The target is a DUF302 domain-containing protein with this sequence: MFRALVATAAMIIMTVANQAAHAESPDLIVKESAVDFATTVRHLQAEIEKRGAKIVAIVDHAAAANASGFKLRPTTVLIFGNPILGTPLMEGRQTAGLDLPLRVLVWQDASNKVQIGYWPPSRIADTHGIENKRDIMDKMTTALNAITDAAAKR

The starting design is a 67-residue minibinder: MTFEEQLEQIMAEMSEDEAEEFLEFLEEREELFEGAVNFLDDGDNREENAQFVLQLAADIARIEYNQ

This is the structural model for those sequences.
Amino acid sequence: MFRALVATAAMIIMTVANQAAHAESPDLIVKESAVDFATTVRHLQAEIEKRGAKIVAIVDHAAAANASGFKLRPTTVLIFGNPILGTPLMEGRQTAGLDLPLRVLVWQDASNKVQIGYWPPSRIADTHGIENKRDIMDKMTTALNAITDAAAKR
Amino acid sequence: MTFEEQLEQIMAEMSEDEAEEFLEFLEEREELFEGAVNFLDDGDNREENAQFVLQLAADIARIEYNQ
Repeated sequence: MFRALVATAAMIIMTVANQAAHAESPDLIVKESAVDFATTVRHLQAEIEKRGAKIVAIVDHAAAANASGFKLRPTTVLIFGNPILGTPLMEGRQTAGLDLPLRVLVWQDASNKVQIGYWPPSRIADTHGIENKRDIMDKMTTALNAITDAAAKR
Repeated sequence: MTFEEQLEQIMAEMSEDEAEEFLEFLEEREELFEGAVNFLDDGDNREENAQFVLQLAADIARIEYNQ
């Protein structure tokens, strides 16, 4: 009796927890690129710069791993932004500085396909409890979609 | 609506001193303003996005002025 009750409760808890995790945060946005990894990164960088955003950092995770003797398929994060768009978010909730400037990840998966991924701006708002900034979030969402679409095209 | 018309519309809600400070704020940050508008550009809504970014800049400038 006790063991069956514990097993039933554990199964219910795991099911609820899994559903709650999916309901609490927006999923990662992922797009497949039509071009190779190096070209995708160059396109992404060029599109960001064309739009007047500053690239703050490029983090080459694979280079760092390979330098330490580990193998990692190509994996690069571009970090970029504009303070006029980011400052209002951080003024409302300074912890948003953990997720700003914006980040876009490019990686080559196990099937040799090139992927582009990023968190939707609404996830940043949800994570940090930012309210009343839907206009900025919607505009950033549209911009990130356009930038990553342009990066993924031949 | 032209950039000048958008600017006049926003400044109409400001005092003369606030408007002067806002213009100086924009002049010092012109590249940053243009970059933000370009960042948001989707081909169809540039005028709306310019007005949106201009209002963000005005809000930031008012905080600095009213300290």

The target site is mostly helical. It combines nonpolar residues, including Phe80, Ile84, Leu85, Leu102, Ile136, Met140 and Ile147, with the charged Arg51, Glu91, Lys133, Asp135 and Lys139. The binder meets it mainly through helices 3 and 4 and their connecting loop. All structures and binding changes here come from a computer model's assessment of each variant, with nothing measured.

Trial 1. What happens when the starting binder receives Gly35Lys in helix 3 and Asp41Pro in the following loop?

Result: The modelled interaction gets weaker, and the starting design stays. Binder Gly35 lies against target Arg51, Gly52 and Asn82 with minimal contact, while Asp41 has a backbone hydrogen bond to Arg51. The variant cannot be placed reliably, so crowding by lysine or backbone strain from proline is only conjecture.

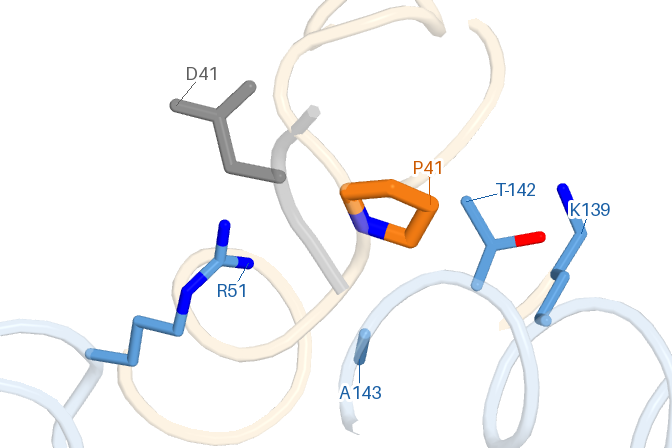
Asp41Pro is shown near target Arg51, Lys139, Thr142 and Ala143, with the old side chain gray, the new one orange and target residues blue. These views use one predicted model apiece and draw its polar contacts as dashes; the description keeps to bonds found in a majority of the models.

Trial 2. How does Phe52Val, in binder helix 4, fare?

Result: It is predicted to be helpful and is carried forward. Valine keeps phenylalanine's contacts with target Ile136 and Lys139 but drops Asp135. Meanwhile, binder Leu40 gains packing against target Ile136 and Met140, and binder Glu48 against Lys139. The smaller side chain may let its neighbours settle closer.

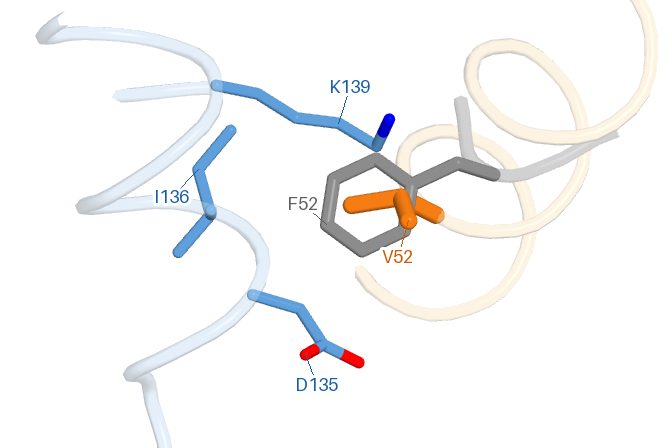
Phe52Val is shown with target Asp135, Ile136 and Lys139.

Trial 3. What follows from Asn38Tyr in helix 3 together with Asn49Gln in helix 4?

Result: The modelled interaction gets much weaker, so neither is kept. Binder residue 38 still touches target Arg51, and residue 49 still hydrogen-bonds to target Lys139. However, binder Glu48, Val52 and Leu56 lose packing against target Lys139, Ile136 and Leu85, respectively. Either larger side chain might displace helix 4.

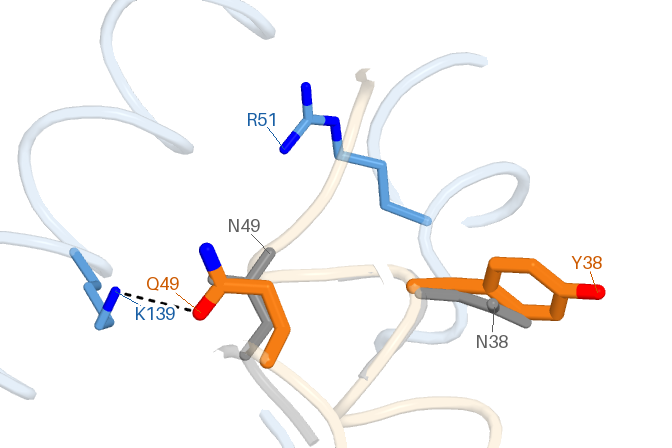
Asn38Tyr and Asn49Gln appear beside target Arg51 and Lys139.

Trial 4. What do Leu32Gln and Ala36Asp, both in helix 3, do?

Result: The pair is predicted to be very harmful and is dropped. Beforehand, binder Leu32 rests on target Pro83 and Ile84, with a backbone hydrogen bond to Asn82, and binder Ala36 touches target Ile84 and Leu85. The variant's position is uncertain, but burying polar groups against this nonpolar patch is probably costly.

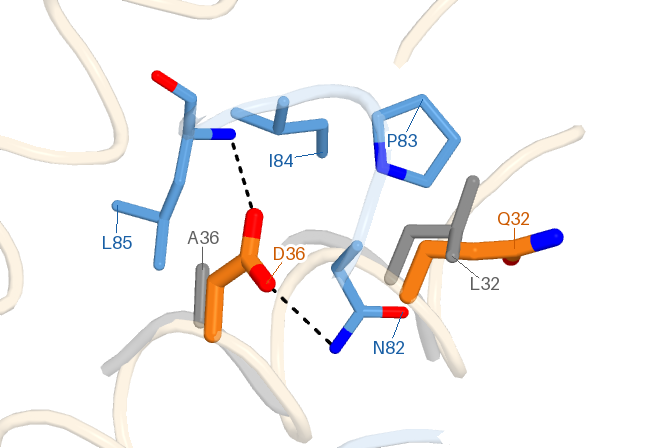
Leu32Gln and Ala36Asp are drawn with target Asn82, Pro83, Ile84 and Leu85.

Trial 5. What if helix 3 takes Phe39Leu and Leu40Tyr?

Result: Predicted binding weakens sharply, and both are discarded. Binder Phe39 nestles among target Arg51, Ala53, Phe80, Leu85, Leu102, Ala143 and Ile147, while binder Leu40 meets target Ile136, Lys139 and Met140. No dependable arrangement emerges for the variant. Leucine may underfill the first pocket, or tyrosine may overfill the second.

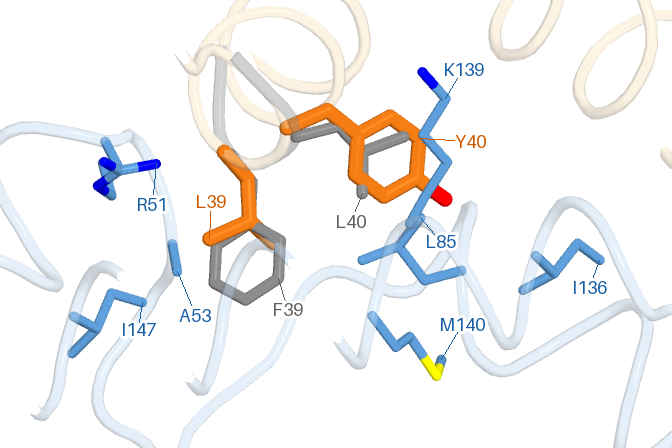
Phe39Leu and Leu40Tyr appear among target residues including Arg51, Leu85, Ile136 and Met140.

Trial 6. How does the design respond to Asp41Tyr in the loop and Ala57Phe in helix 4?

Result: The modelled interaction becomes far weaker, leaving the best design so far unchanged. Binder residue 41 retains its backbone hydrogen bond to target Arg51, and Phe57 packs against target Ile84, which alanine only grazes. These contacts do not explain the loss.

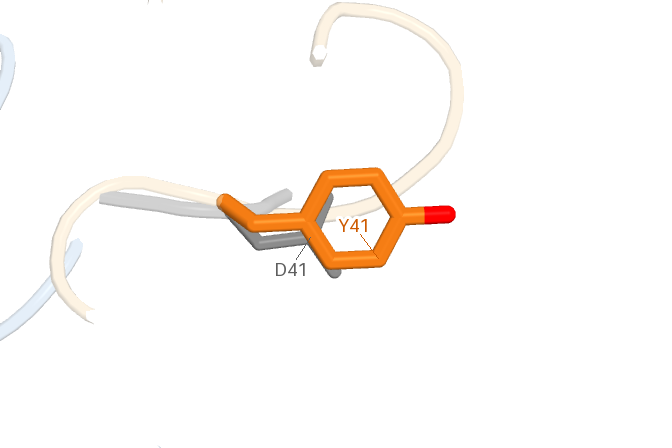
Asp41Tyr is shown with no target residue close enough to be drawn.

Trial 7. What is the effect of Phe39Ala in helix 3 with Asp41Gly in the loop?

Result: The combination is predicted to be harmful and is not kept. Binder Ala39 preserves the backbone hydrogen bonds with target Arg51 but loses all the ring's packing, and Gly41 hardly reaches Arg51. Binder Val52 gains contact with target Asp135. An emptied pocket is a plausible cause, although a more flexible loop could contribute.

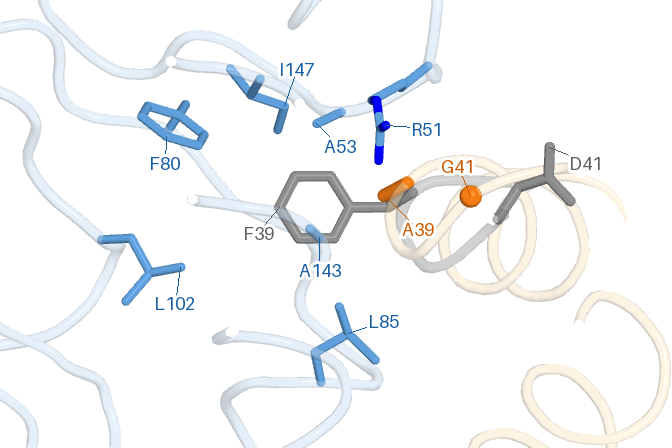
Phe39Ala and Asp41Gly are shown with target residues including Arg51, Phe80, Leu102 and Ile147.

Trial 8. What does Val52Tyr do in helix 4?

Result: The modelled interaction gets weaker, so valine stays. Tyrosine adds contact with target Asp135 and a hydrogen bond to the backbone of target Ile136, yet binder Leu40 and Glu48 lose the packing gained in trial 2. Both phenylalanine and tyrosine trail valine, suggesting that a ring here holds its neighbours away from the target.

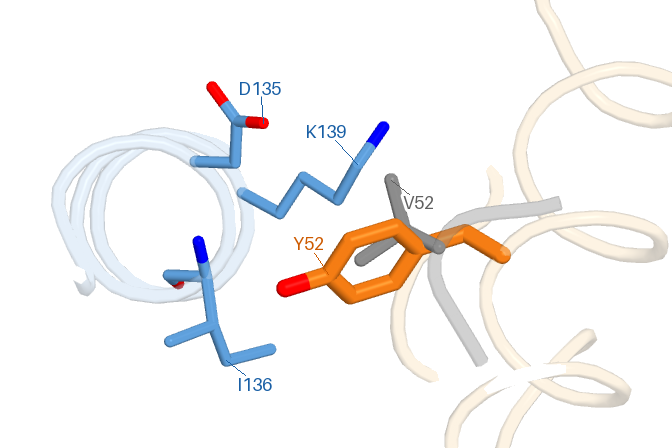
Val52Tyr appears beside target Asp135, Ile136 and Lys139.

Trial 9. How do Met11Ala in helix 1 and Ile63Tyr in helix 4 fare together?

Result: The modelled interaction gets stronger, and both join the best design so far. Binder residue 11 has no consistent target contact before or after, while Tyr63 lies against target Glu91, as isoleucine does. A ring with a polar tip may suit that charged neighbour better, but the two substitutions' effects cannot be separated.

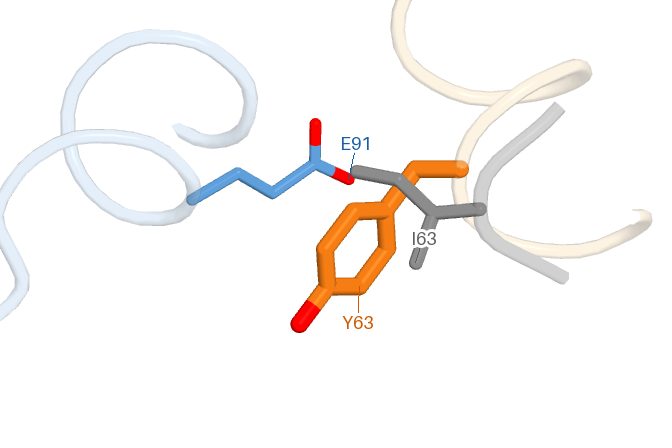
Ile63Tyr is drawn with target Glu91.

Trial 10. What comes of Leu56Phe and Asp59Val in helix 4?

Result: They are predicted to be harmful together and are set aside. Binder Phe56 keeps leucine's contacts with target Leu85, Pro88 and Ile136 and adds Leu89. Val59 touches target Pro88 but gives up aspartate's salt bridge to target Lys133, and binder Glu48 comes near the like-charged target Asp135. The electrostatic costs may outweigh the extra packing.

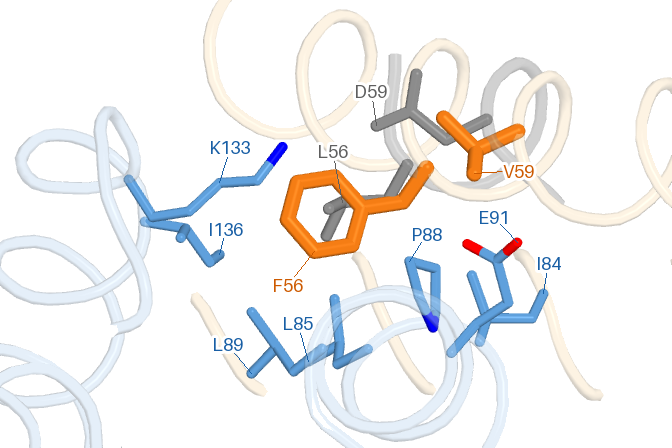
Leu56Phe and Asp59Val appear among target residues including Pro88, Leu89, Lys133 and Ile136.

Trial 11. What happens with Gly35His in helix 3 and Ile60His in helix 4?

Result: The pair is predicted to be harmless but brings no clear gain, so it is not adopted. Binder His35 rests against target Gly52, which glycine only brushes. His60 trades isoleucine's contacts with target Ile84, Thr87 and Pro88 for packing and a hydrogen bond with Glu91, while binder Leu56 reaches target Lys133. Gains and losses may cancel.

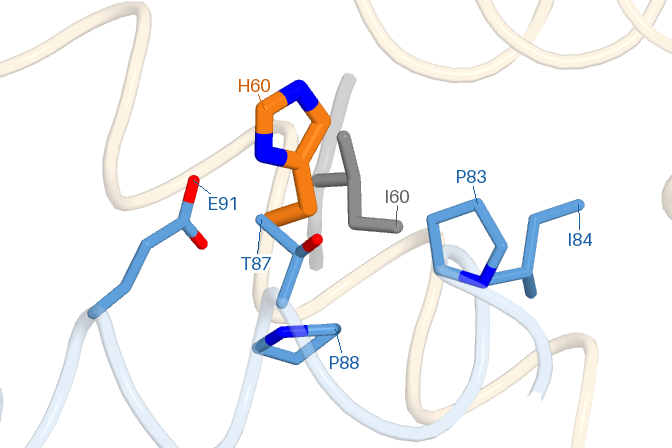
Ile60His is shown with target Pro83, Ile84, Thr87, Pro88 and Glu91.

Trial 12. What if Ala36Asp is paired with Leu40Phe in helix 3?

Result: The modelled interaction gets much weaker, and neither is retained. Binder Ala36 and Leu40 both sit by target Leu85, with Leu40 also touching Ile136, Lys139 and Met140. The variant's contacts cannot be assigned confidently. The echo of trial 4 casts suspicion on a buried aspartate, though phenylalanine may also be too bulky.

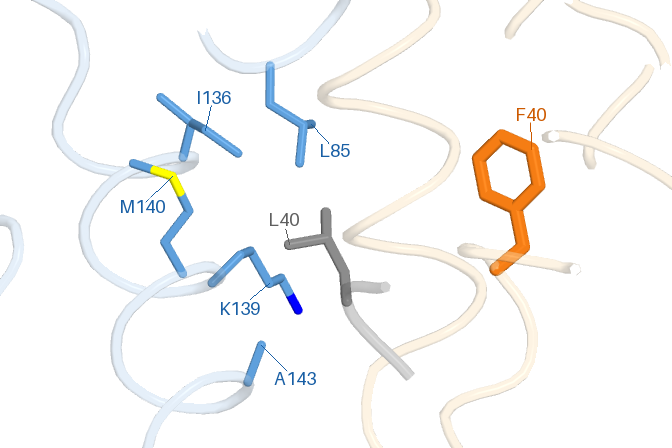
Leu40Phe, laid onto the earlier design's pose, is shown with target Leu85, Ile136, Lys139, Met140 and Ala143.

Trial 13. How do Ala50Met and Leu56Ala, both in helix 4, affect the design?

Result: Predicted binding gets stronger, and both are carried forward. Binder residue 50 makes no lasting target contact in either form. Ala56 touches target Ile84 in place of Leu85, Pro88 and Ile136, and binder Leu40 also loses Ile136. The contacts alone do not explain the gain; alanine may ease the fit, or methionine may support the binder's fold.

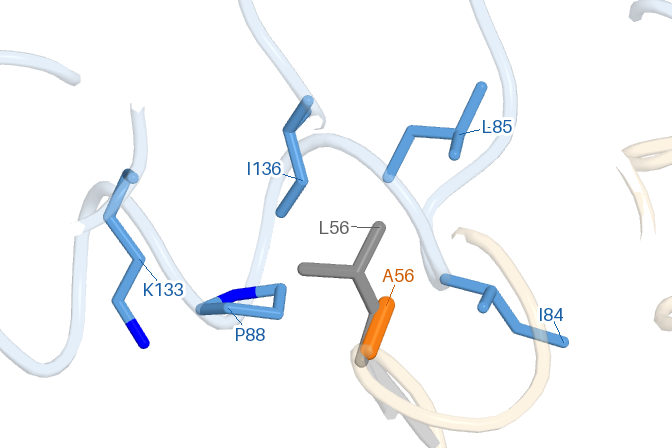
Leu56Ala is drawn with target Ile84, Leu85, Pro88, Lys133 and Ile136.

Trial 14. What follows from Ala36Leu and Asn38Glu in helix 3?

Result: This pair is predicted to be very harmful and is dropped. Binder Ala36 and Asn38 touch target Leu85 and Arg51, respectively, but their replacements cannot be located reliably. Variants with aspartate or leucine at 36 all fare badly, suggesting limited room, although each carries a second substitution.

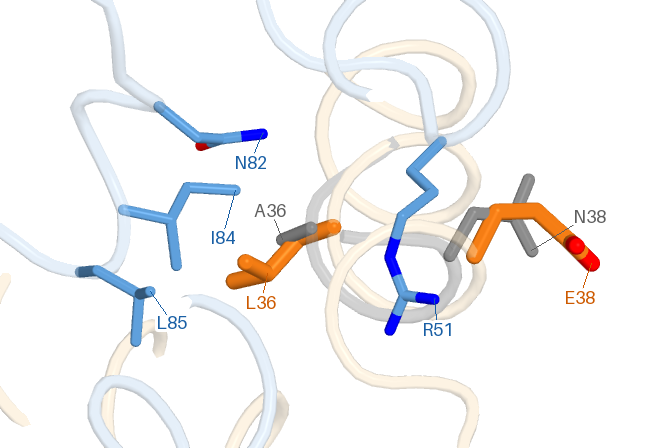
Ala36Leu and Asn38Glu appear with target Arg51, Asn82, Ile84 and Leu85.

Trial 15. What do Asp59Ser and Arg62Ala do in helix 4?

Result: The modelled interaction weakens, so the best design so far stands. Binder Ser59 replaces the salt bridge to target Lys133 with hydrogen bonds to Lys133 and Glu91, plus contact with Pro88. Binder residue 62 has no regular target contact either way. Neutral hydrogen bonds may not compensate for the charge pair, though removing arginine could matter indirectly.

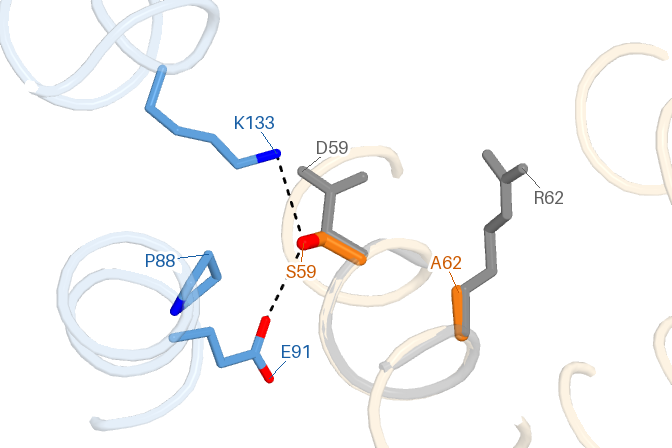
Asp59Ser and Arg62Ala are shown with target Pro88, Glu91 and Lys133.

Trial 16. How does helix 4 respond to Glu48Trp and Asp59His?

Result: Predicted binding becomes far weaker, and neither is kept. Binder Trp48 lies against target Asp135 and Lys139, while His59 touches target Pro88 and hydrogen-bonds to Glu91 and Lys133. The original acids' salt bridges to Lys139 and Lys133 both vanish, which probably outweighs a new one between binder Asp42 and target Lys139.

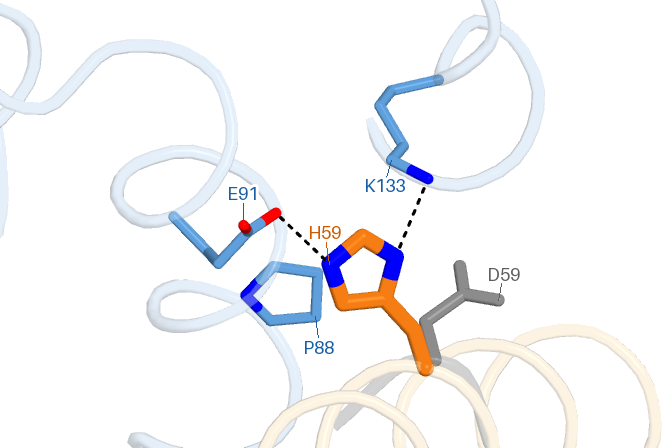
Asp59His appears beside target Pro88, Glu91 and Lys133.

The best design overall carries Met11Ala, Ala50Met, Phe52Val, Leu56Ala and Ile63Tyr. Its interface is confidently modelled, and its predicted interaction is much stronger than the starting design's.

Its sequence is: MTFEEQLEQIAAEMSEDEAEEFLEFLEEREELFEGAVNFLDDGDNREENMQVVLQAAADIARYEYNQ

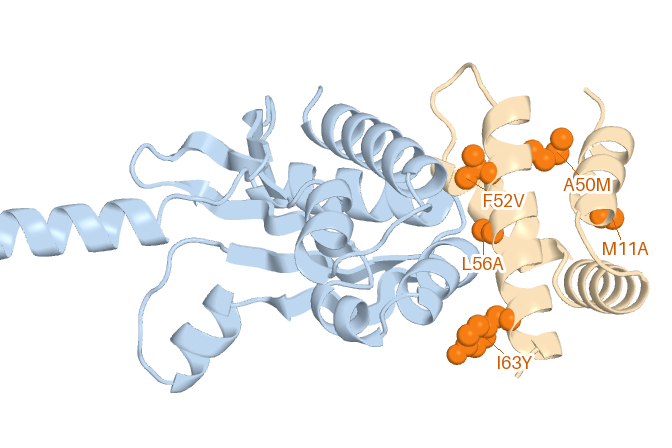
The whole final complex shows the target in pale blue and the binder in pale orange, with side chains that differ from the start as orange spheres.

For this target, the predictions favor a nonpolar face on binder helix 3: Leu32 against target Pro83 and Ile84, a small Ala36 beside target Leu85, an aromatic Phe39 in the pocket, and Leu40 against target Met140. Around it, they favor acids at binder positions 48 and 59, paired with target Lys139 and Lys133, and retain the short, polar binder residues Asn38 and Asn49.

Along helix 4, they favor a compact Val52 and, less certainly, Ala56 and Tyr63. Only position 52 is tested alone, so the other preferences are inferred from pairs. The predictions argue against charge or bulk at binder position 36, a smaller residue at 39, rings at 40 or 52, and trading salt bridges for extra packing or neutral hydrogen bonds.